# Fitting a nanobody to a strand edge and a helix face

How can one binder satisfy the backbone hydrogen bonds of an exposed strand, cover the hydrophobic side chains beside it and accommodate charged neighbours? That is the problem posed by this site on a helix-turn-helix domain-containing protein from Rhizobium.

The target sequence, possibly one domain of the protein: MVSGKRIALAPIEMRILRFLFEKQGQIGTREQLIEGVWPDPHAVESRTVDVHIGRLRRAFAGLRNLRIRTAYGAGYALDTTIVLPMS

The starting nanobody: QVQLQESGGGLVQPGSSLRLSCAASGFPDSPHVDHWVRQAPGKGPEWVSSINSKGNIINYATSVKGRFSISRDNPSKTLYLQMNSLRPEDSAVYYCARIDLIDVPGNIAIEYKRGQGTQVTVSS

Modelled complex:
């Protein structure tokens, strides 16, 4: 069956979400995120990625089907849990 | 009206193969990820496999890796799961599901759609 959710995000957060979504739960390293999301990767520090991930986590607060997982020392992944109706 | 419809389940012996199909209709042409998930009686849902809409990123649960193969045929809008070397523990209702990530002005819409399921029973 069908359900949907709308989430208001700034443009950078939308691009990060899209990037991680297309990796299908695989880890996106901070370097991969910088190179894949920002127009000028050379002007972006790793800490900037962490700030935007924090904003995404807050935007996903209370959602059961989306969660950003930290892989310490590696980066971030988007977990999409398929919730089956239990009855 | 969007729909996902599974077919191809059945009763088979251990070691057999089955191919499940999932026909999609009514979906917009947007990037998405398709999944197979399964649920055995008295157990929680178990993710099995996923494939992106381009077909170039594929993942499997460790319990099925090397035995199951996910594929898609975009002209026919059909998702497949080829299940080889079936075991009794593969018995479950198998569902296909789609997660769409849709850009809208100032927002992202996240939509989840699931079929009704097809029964697979592996028994001697």
């Amino acid at each position: 069956m069908v359900s949907g959710k709308r989430i208001a995000l700034a443009p950078i957060e939308m691009r990060i979400l899209r990037f991680l979504f297309e990796k299908q739960g695989q880890i996106g390293t901070r370097e991969q995120l910088i190179e894949g999301v920002w127009p000028d990767p050379h002007a972006v520090e790793s800490r900037t990625v962490d700030v935007h991930i924090g904003r995404l986590r807050r935007a996903f607060a209370g959602l059961r089907n989306l969660r950003i997982r930290t892989a310490y020392g590696a980066g971030y992944a988007l977990d999409t849990t398929i919730v089956l109706p239990m009855s | 009206q969007v729909q996902l419809q599974e077919s191809g389940g059945g009763l088979v012996q251990p070691g057999s193969s089955l191919r499940l199909s999932c026909a999609a209709s009514g979906f917009p042409d947007s990037p998405h990820v398709d999944h197979w998930v399964r649920q055995a009686p008295g157990k929680g849902p178990e993710w099995v496999s996923s494939i992106n809409s381009k077909g170039n990123i594929i993942n499997y649960a460790t319990s099925v890796k090397g035995r199951f193969s996910i594929s898609r045929d975009n002209p026919s809008k059909t998702l497949y799961l080829q299940m080889n070397s079936l075991r009794p523990e593969d018995s479950a209702v198998y569902y296909c599901a789609r997660i769409d990530l849709i850009d809208v002005p100032g927002n992202i819409a996240i939509e989840y759609k699931r079929g009704q399921g097809t029964q697979v029973t592996v028994s001697s």

All structures and outcomes here are computed, so every verdict on binding is a prediction rather than a measurement. Numbering runs sequentially along each chain, without an antibody scheme. Each round mutates the working design, the best-ranked nanobody so far.

## CDR3 along the strand edge, CDR1 beside the helix

Problem: In round 1, what comes of changing N to G at position 107, in CDR3?

Solution: Predicted affinity rises, and this becomes the working design. The asparagine rests against target I7 and A8 and hydrogen-bonds to the A8 backbone, whereas glycine only grazes them. However, binder G106 gains a backbone hydrogen bond with target L9, suggesting that glycine lets the loop follow the strand more closely.

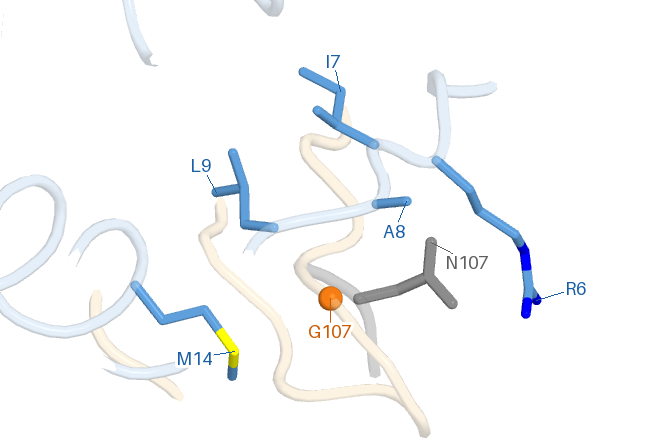
N to G at position 107 near target I7, A8 and L9, with the old side chain gray, the new orange and target residues blue. The close-ups each come from a single predicted structure, whose polar contacts are dashed; a bond that most other predictions lack is treated as absent in the text.

Problem: What about V to Y at position 33, in CDR1, with D to H at position 103, in CDR3?

Solution: The pair underperforms in silico. Tyrosine keeps valine's contacts with target F21 and Q24 and adds T80, but binder I99 loses its packing against target F21 and T80. Histidine also gives up the aspartate's salt bridge to target R18. Either loss could be responsible.

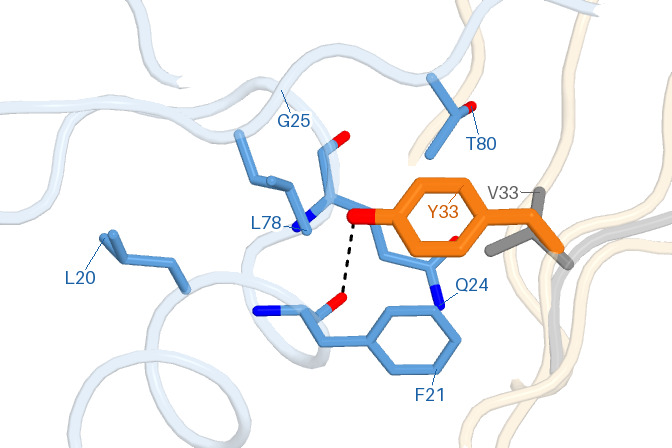
V to Y at position 33, with target F21, Q24 and T80.

Problem: How does G to E at position 107 fare?

Solution: It ranks lower. Glutamate makes more contact than glycine, lying against target R6, I7 and A8 and forming a salt bridge with R6. These gains do not explain the result; the loop may need glycine's backbone freedom.

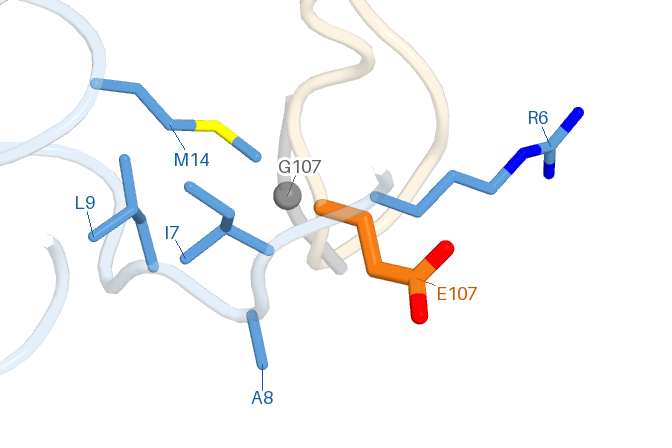
G to E at position 107, with target R6, I7 and A8.

Problem: What follows from I to D at position 110, further along CDR3?

Solution: The modelled interface deteriorates sharply. Isoleucine pairs its backbone with target K5 and nestles against I7 and L66, while the aspartate variant cannot be placed reliably. Burying a charge among those hydrocarbon side chains is probably costly.

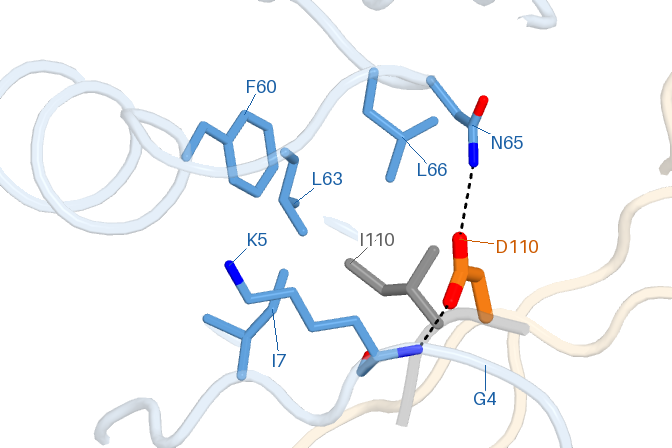
I to D at position 110, with target K5, I7 and L66.

Problem: Round 5 combines K to H at position 54, A to Q at position 109 and Y to W at position 112. Where does it rank?

Solution: About level, so the working design stays. In CDR2, position 54 loses a faint contact with target E22, and in CDR3, position 109 still only brushes target K5 and R6. Tryptophan trades tyrosine's contacts with target I82 and V83 for S3, G4, K5 and N65, apparently an even exchange.

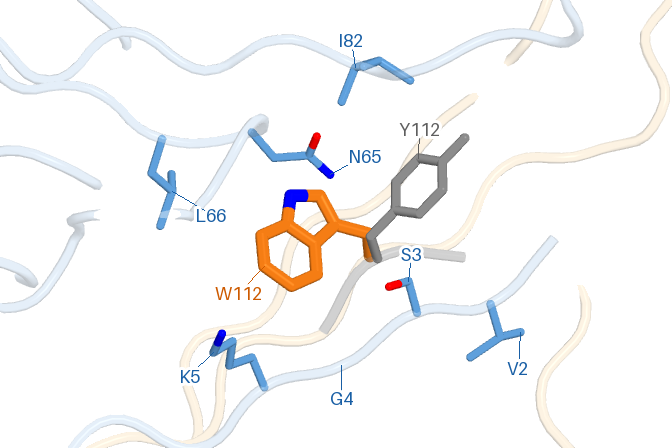
Y to W at position 112, with target S3, G4, K5, N65 and I82.

Problem: What does I to F at position 108 do?

Solution: Predicted affinity holds steady, and isoleucine stays. The ring keeps this CDR3 residue's contacts with target L9, M14 and L17 and reaches F60, L63 and L66. Losses elsewhere may cancel the gain: binder V33 and I99 leave target F21, and binder I110 loses its backbone bond to target K5.

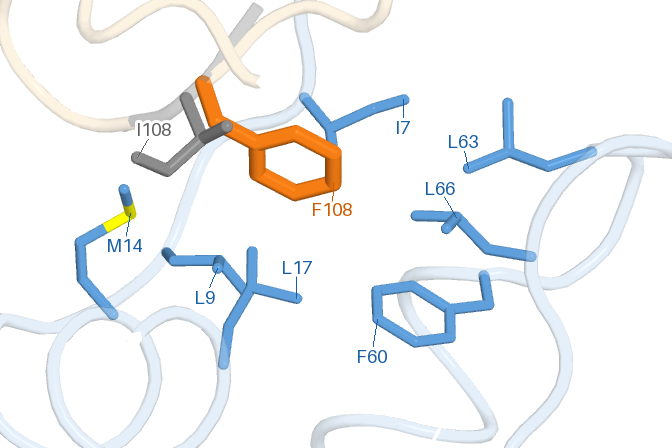
I to F at position 108, among target L9, M14, L17 and F60.

## The helix face and its flanking loops

Problem: How does the design respond to P to E at position 31, in CDR1?

Solution: Its rank is essentially unchanged, and proline is kept. Proline touches target F21, whereas glutamate sits near the like charge of target E22. The contacts look less favourable, so they leave the tie unexplained.

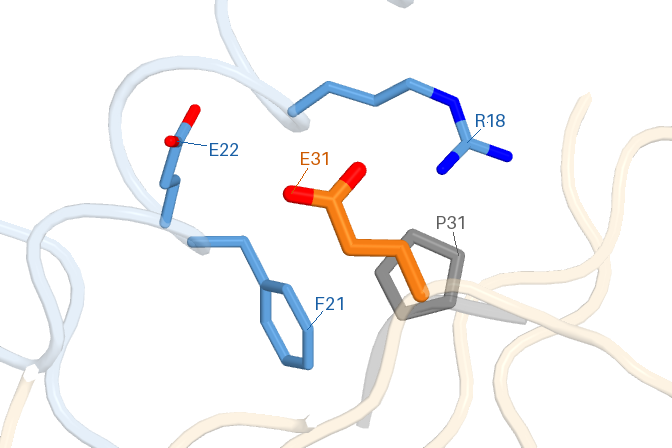
P to E at position 31, with target R18, F21 and E22.

Problem: Take I to E at position 57, L to W at position 101 and I to T at position 110 together. What happens?

Solution: Predicted affinity falls steeply, and no dependable binding arrangement emerges. In the working design, I57 of CDR2 lies against target K23 and Q24, binder L101 covers target L17 and F21, and binder I110 meets target I7 and L66. Added charge, bulk or polarity could each disturb such packing, so no single mutation takes the blame.

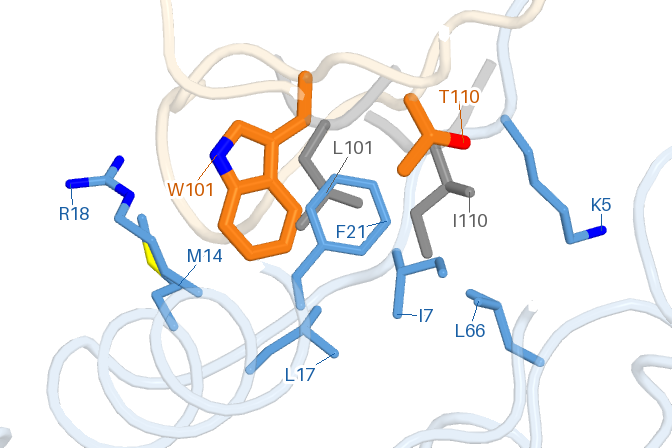
L to W at position 101 and I to T at position 110, with target I7, L17, F21 and L66.

Problem: Round 9 brings V to E at position 33, H to V at position 35 and N to D at position 52. What is the effect?

Solution: The modelled interaction gets weaker. Glutamate hydrogen-bonds to target T80 but abandons valine's packing against target F21 and Q24. Position 35 loses histidine's bond to target T80 and its contact with I82. Aspartate in CDR2 gains contact with target Q24, which seemingly cannot offset the thinner CDR1 packing.

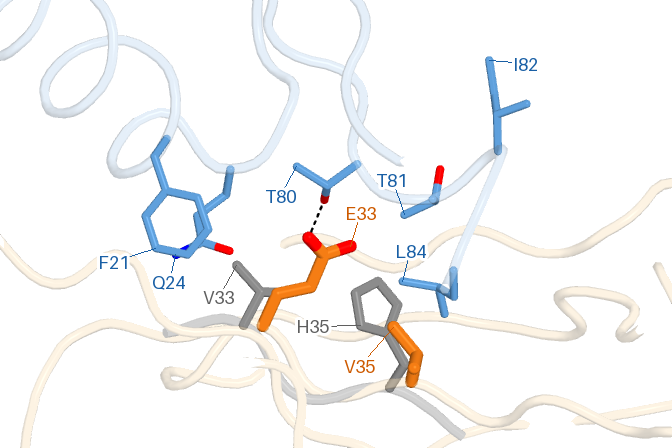
V to E at position 33 and H to V at position 35, with target F21, T80 and I82.

Problem: Where does V to Y at position 33 lead when paired with I to H at position 110?

Solution: To a lower rank. Tyrosine adds contacts with target G25 and T80, while binder I57 loses target K23 and Q24. Histidine keeps the backbone bond to target K5 but exchanges target I7 for the polar N65. Poorer hydrophobic cover is a plausible cause, though tyrosine may contribute.

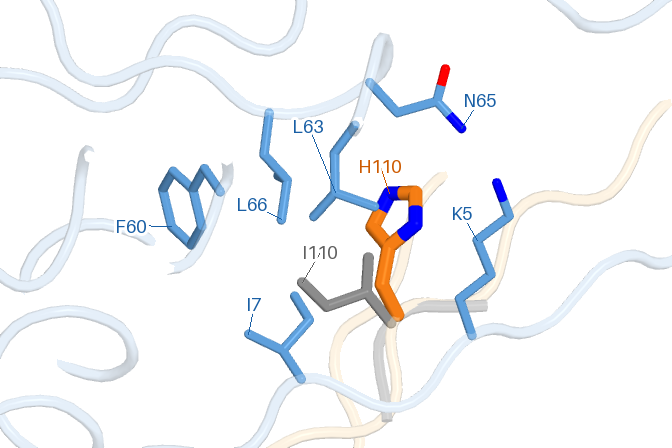
I to H at position 110, with target K5, I7, N65 and L66.

Problem: What results from H to E at position 35, N to Q at position 52 and G to Y at position 107?

Solution: The trio underperforms in silico. Glutamine settles against target Q24 and tyrosine hydrogen-bonds to target R6. However, position 35 loses its bond to target T80, and binder positions 35, 37 and 112 all lose packing against target I82. That loosening, the missing glycine or the glutamine could each matter.

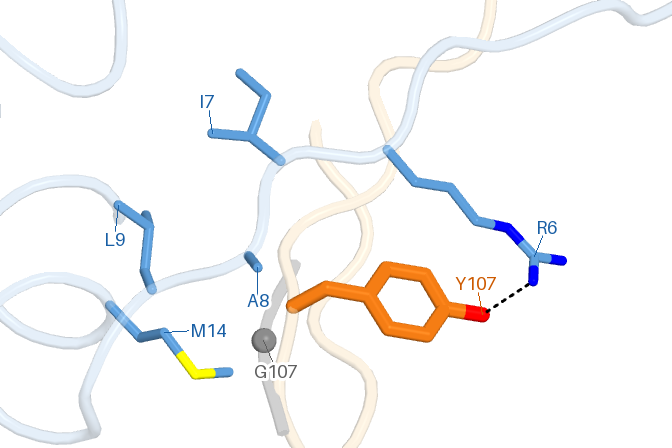
G to Y at position 107, with target R6, I7 and A8.

## Around target Q24 and the N-terminal strand

Problem: Round 12 pairs V to W at position 33 with A to Y at position 109. How does it compare?

Solution: The modelled interface improves, and both mutations enter the working design. Tryptophan keeps target Q24 and swaps F21 for T80. Where alanine hardly reaches the strand, tyrosine lies along target G4, K5 and R6 and hydrogen-bonds to the G4 backbone. That broader cover may help, but the two effects cannot be separated.

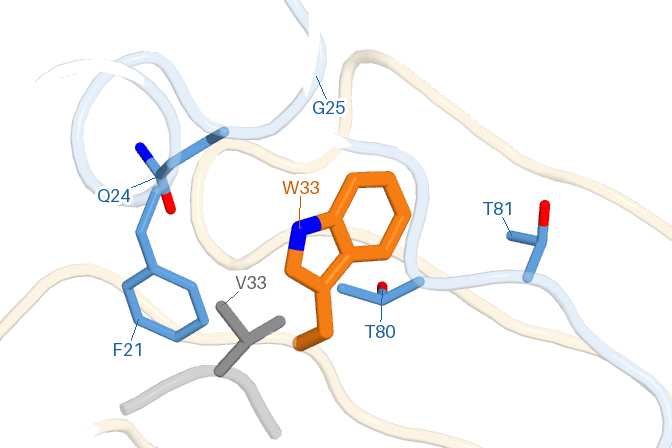
V to W at position 33, with target F21, Q24 and T80.

Problem: What of L to A at position 101 with I to W at position 108?

Solution: The variant ranks far lower and has no trustworthy pose. The original CDR3 side chains together cover target L9, L17 and F21. Alanine may leave a hollow there, and tryptophan may be too large even where phenylalanine fits.

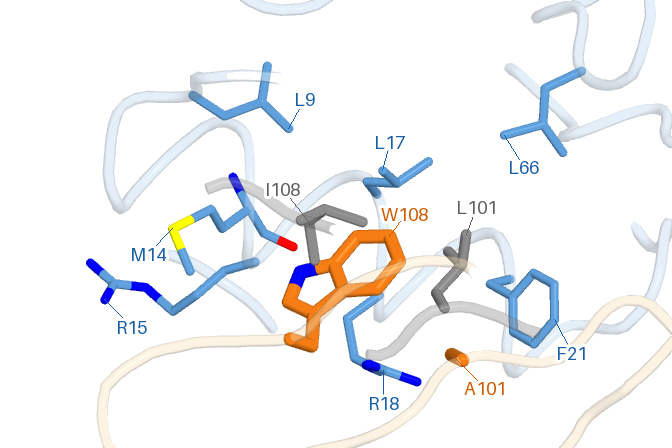
L to A at position 101 and I to W at position 108, overlaid on the earlier design's pose, with target L9, L17 and F21.

Problem: How do W to I at position 33 and Y to F at position 112 perform?

Solution: They roughly tie with the working design and are not adopted. Isoleucine recovers target F21 in place of T80. Phenylalanine keeps the backbone bond to target S3 and touches M1 and I82. Three CDR2 hydrogen bonds to target Q24 appear while another goes, and binder I110 loses target I7, so gains and losses may balance.

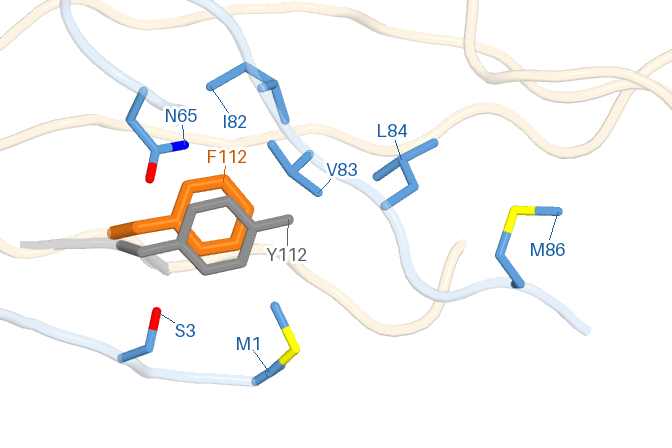
Y to F at position 112, with target M1, S3 and I82.

Problem: Suppose S to D at position 50, in CDR2, accompanies W to I at position 33 and Y to F at position 112. What then?

Solution: This outperforms the working design in silico, and all three are carried forward. Serine only skims target T80, whereas aspartate hydrogen-bonds to target Q24. Isoleucine again covers target F21 and Q24, and phenylalanine now meets target G4 and N65. Only aspartate distinguishes this variant from the previous one, so it earns the credit in this background. Serine also bonds to target Q24 in that variant, so the carboxylate may simply be the better acceptor.

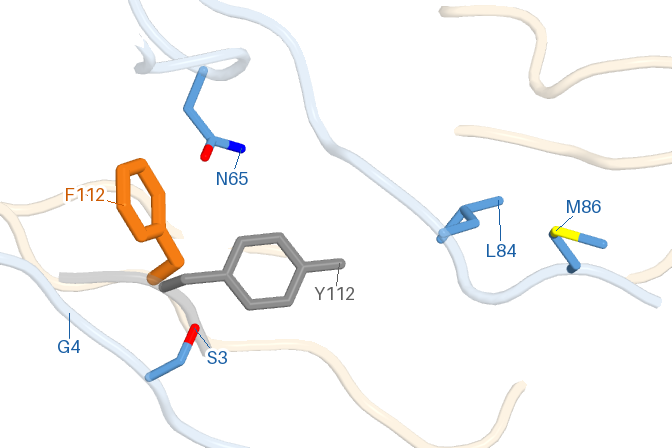
Y to F at position 112, with target S3, G4 and N65.

Problem: What does Y to D at position 109 bring?

Solution: Predicted affinity falls. Aspartate forms a salt bridge with target R6 but surrenders tyrosine's cover of target G4 and K5, and binder P105 loses its hydrogen bond to target R6. The charge pair seems worth less than a ring lying along the strand.

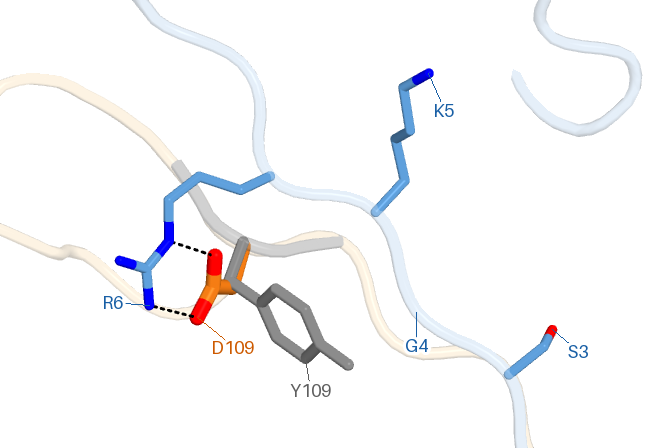
Y to D at position 109, with target G4, K5 and R6.

Problem: How does N to Q at position 52 behave alone?

Solution: The modelled interaction gets weaker. Glutamine keeps the hydrogen bond to target Q24 and adds both packing and a bond to the backbone of target E22. The contacts offer no clear reason; perhaps the longer side chain costs more to hold still.

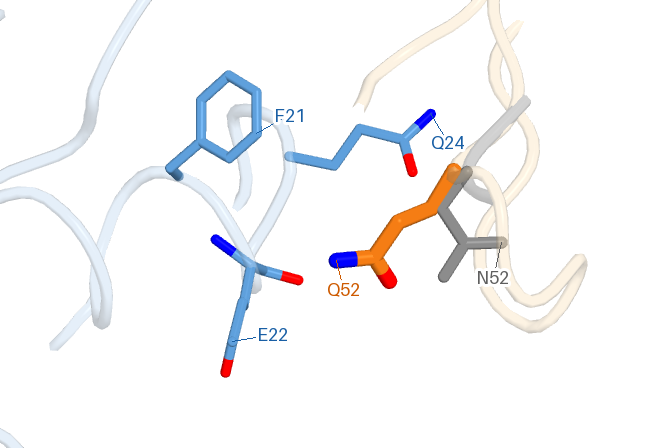
N to Q at position 52, with target F21, E22 and Q24.

## The whole interface

The best design comes from round 15 and ranks far above the start. It carries V to I at position 33, S to D at position 50, N to G at position 107, A to Y at position 109 and Y to F at position 112.

Its sequence: QVQLQESGGGLVQPGSSLRLSCAASGFPDSPHIDHWVRQAPGKGPEWVSDINSKGNIINYATSVKGRFSISRDNPSKTLYLQMNSLRPEDSAVYYCARIDLIDVPGGIYIEFKRGQGTQVTVSS

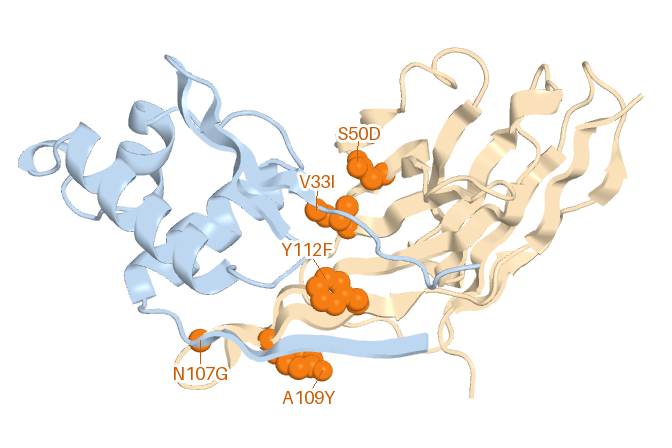
The final complex, with the target pale blue, the binder pale orange and side chains that differ from the start as orange spheres.

What does this target want? The predictions favor a CDR3 that pairs with the target's strand through the backbones of binder positions 106, 108, 110 and 112, with glycine at 107, tyrosine at 109 and an aromatic ring at 112. Hydrophobic binder residues I99, L101, I108 and I110 cover the adjoining nonpolar surface, while binder D103 pairs with target R18. Binder I33, D50 and N52 surround target Q24, and binder H35 and nearby framework residues hold target T80, I82 and L84.

The predictions disfavor charge at binder position 110 and glutamine at 52. Less certainly, because the mutations come in combination, they disfavor other polar residues at 110, replacing H35 and drastically resizing L101. Extra contacts alone are a poor guide: both new salt bridges to target R6 lower predicted affinity.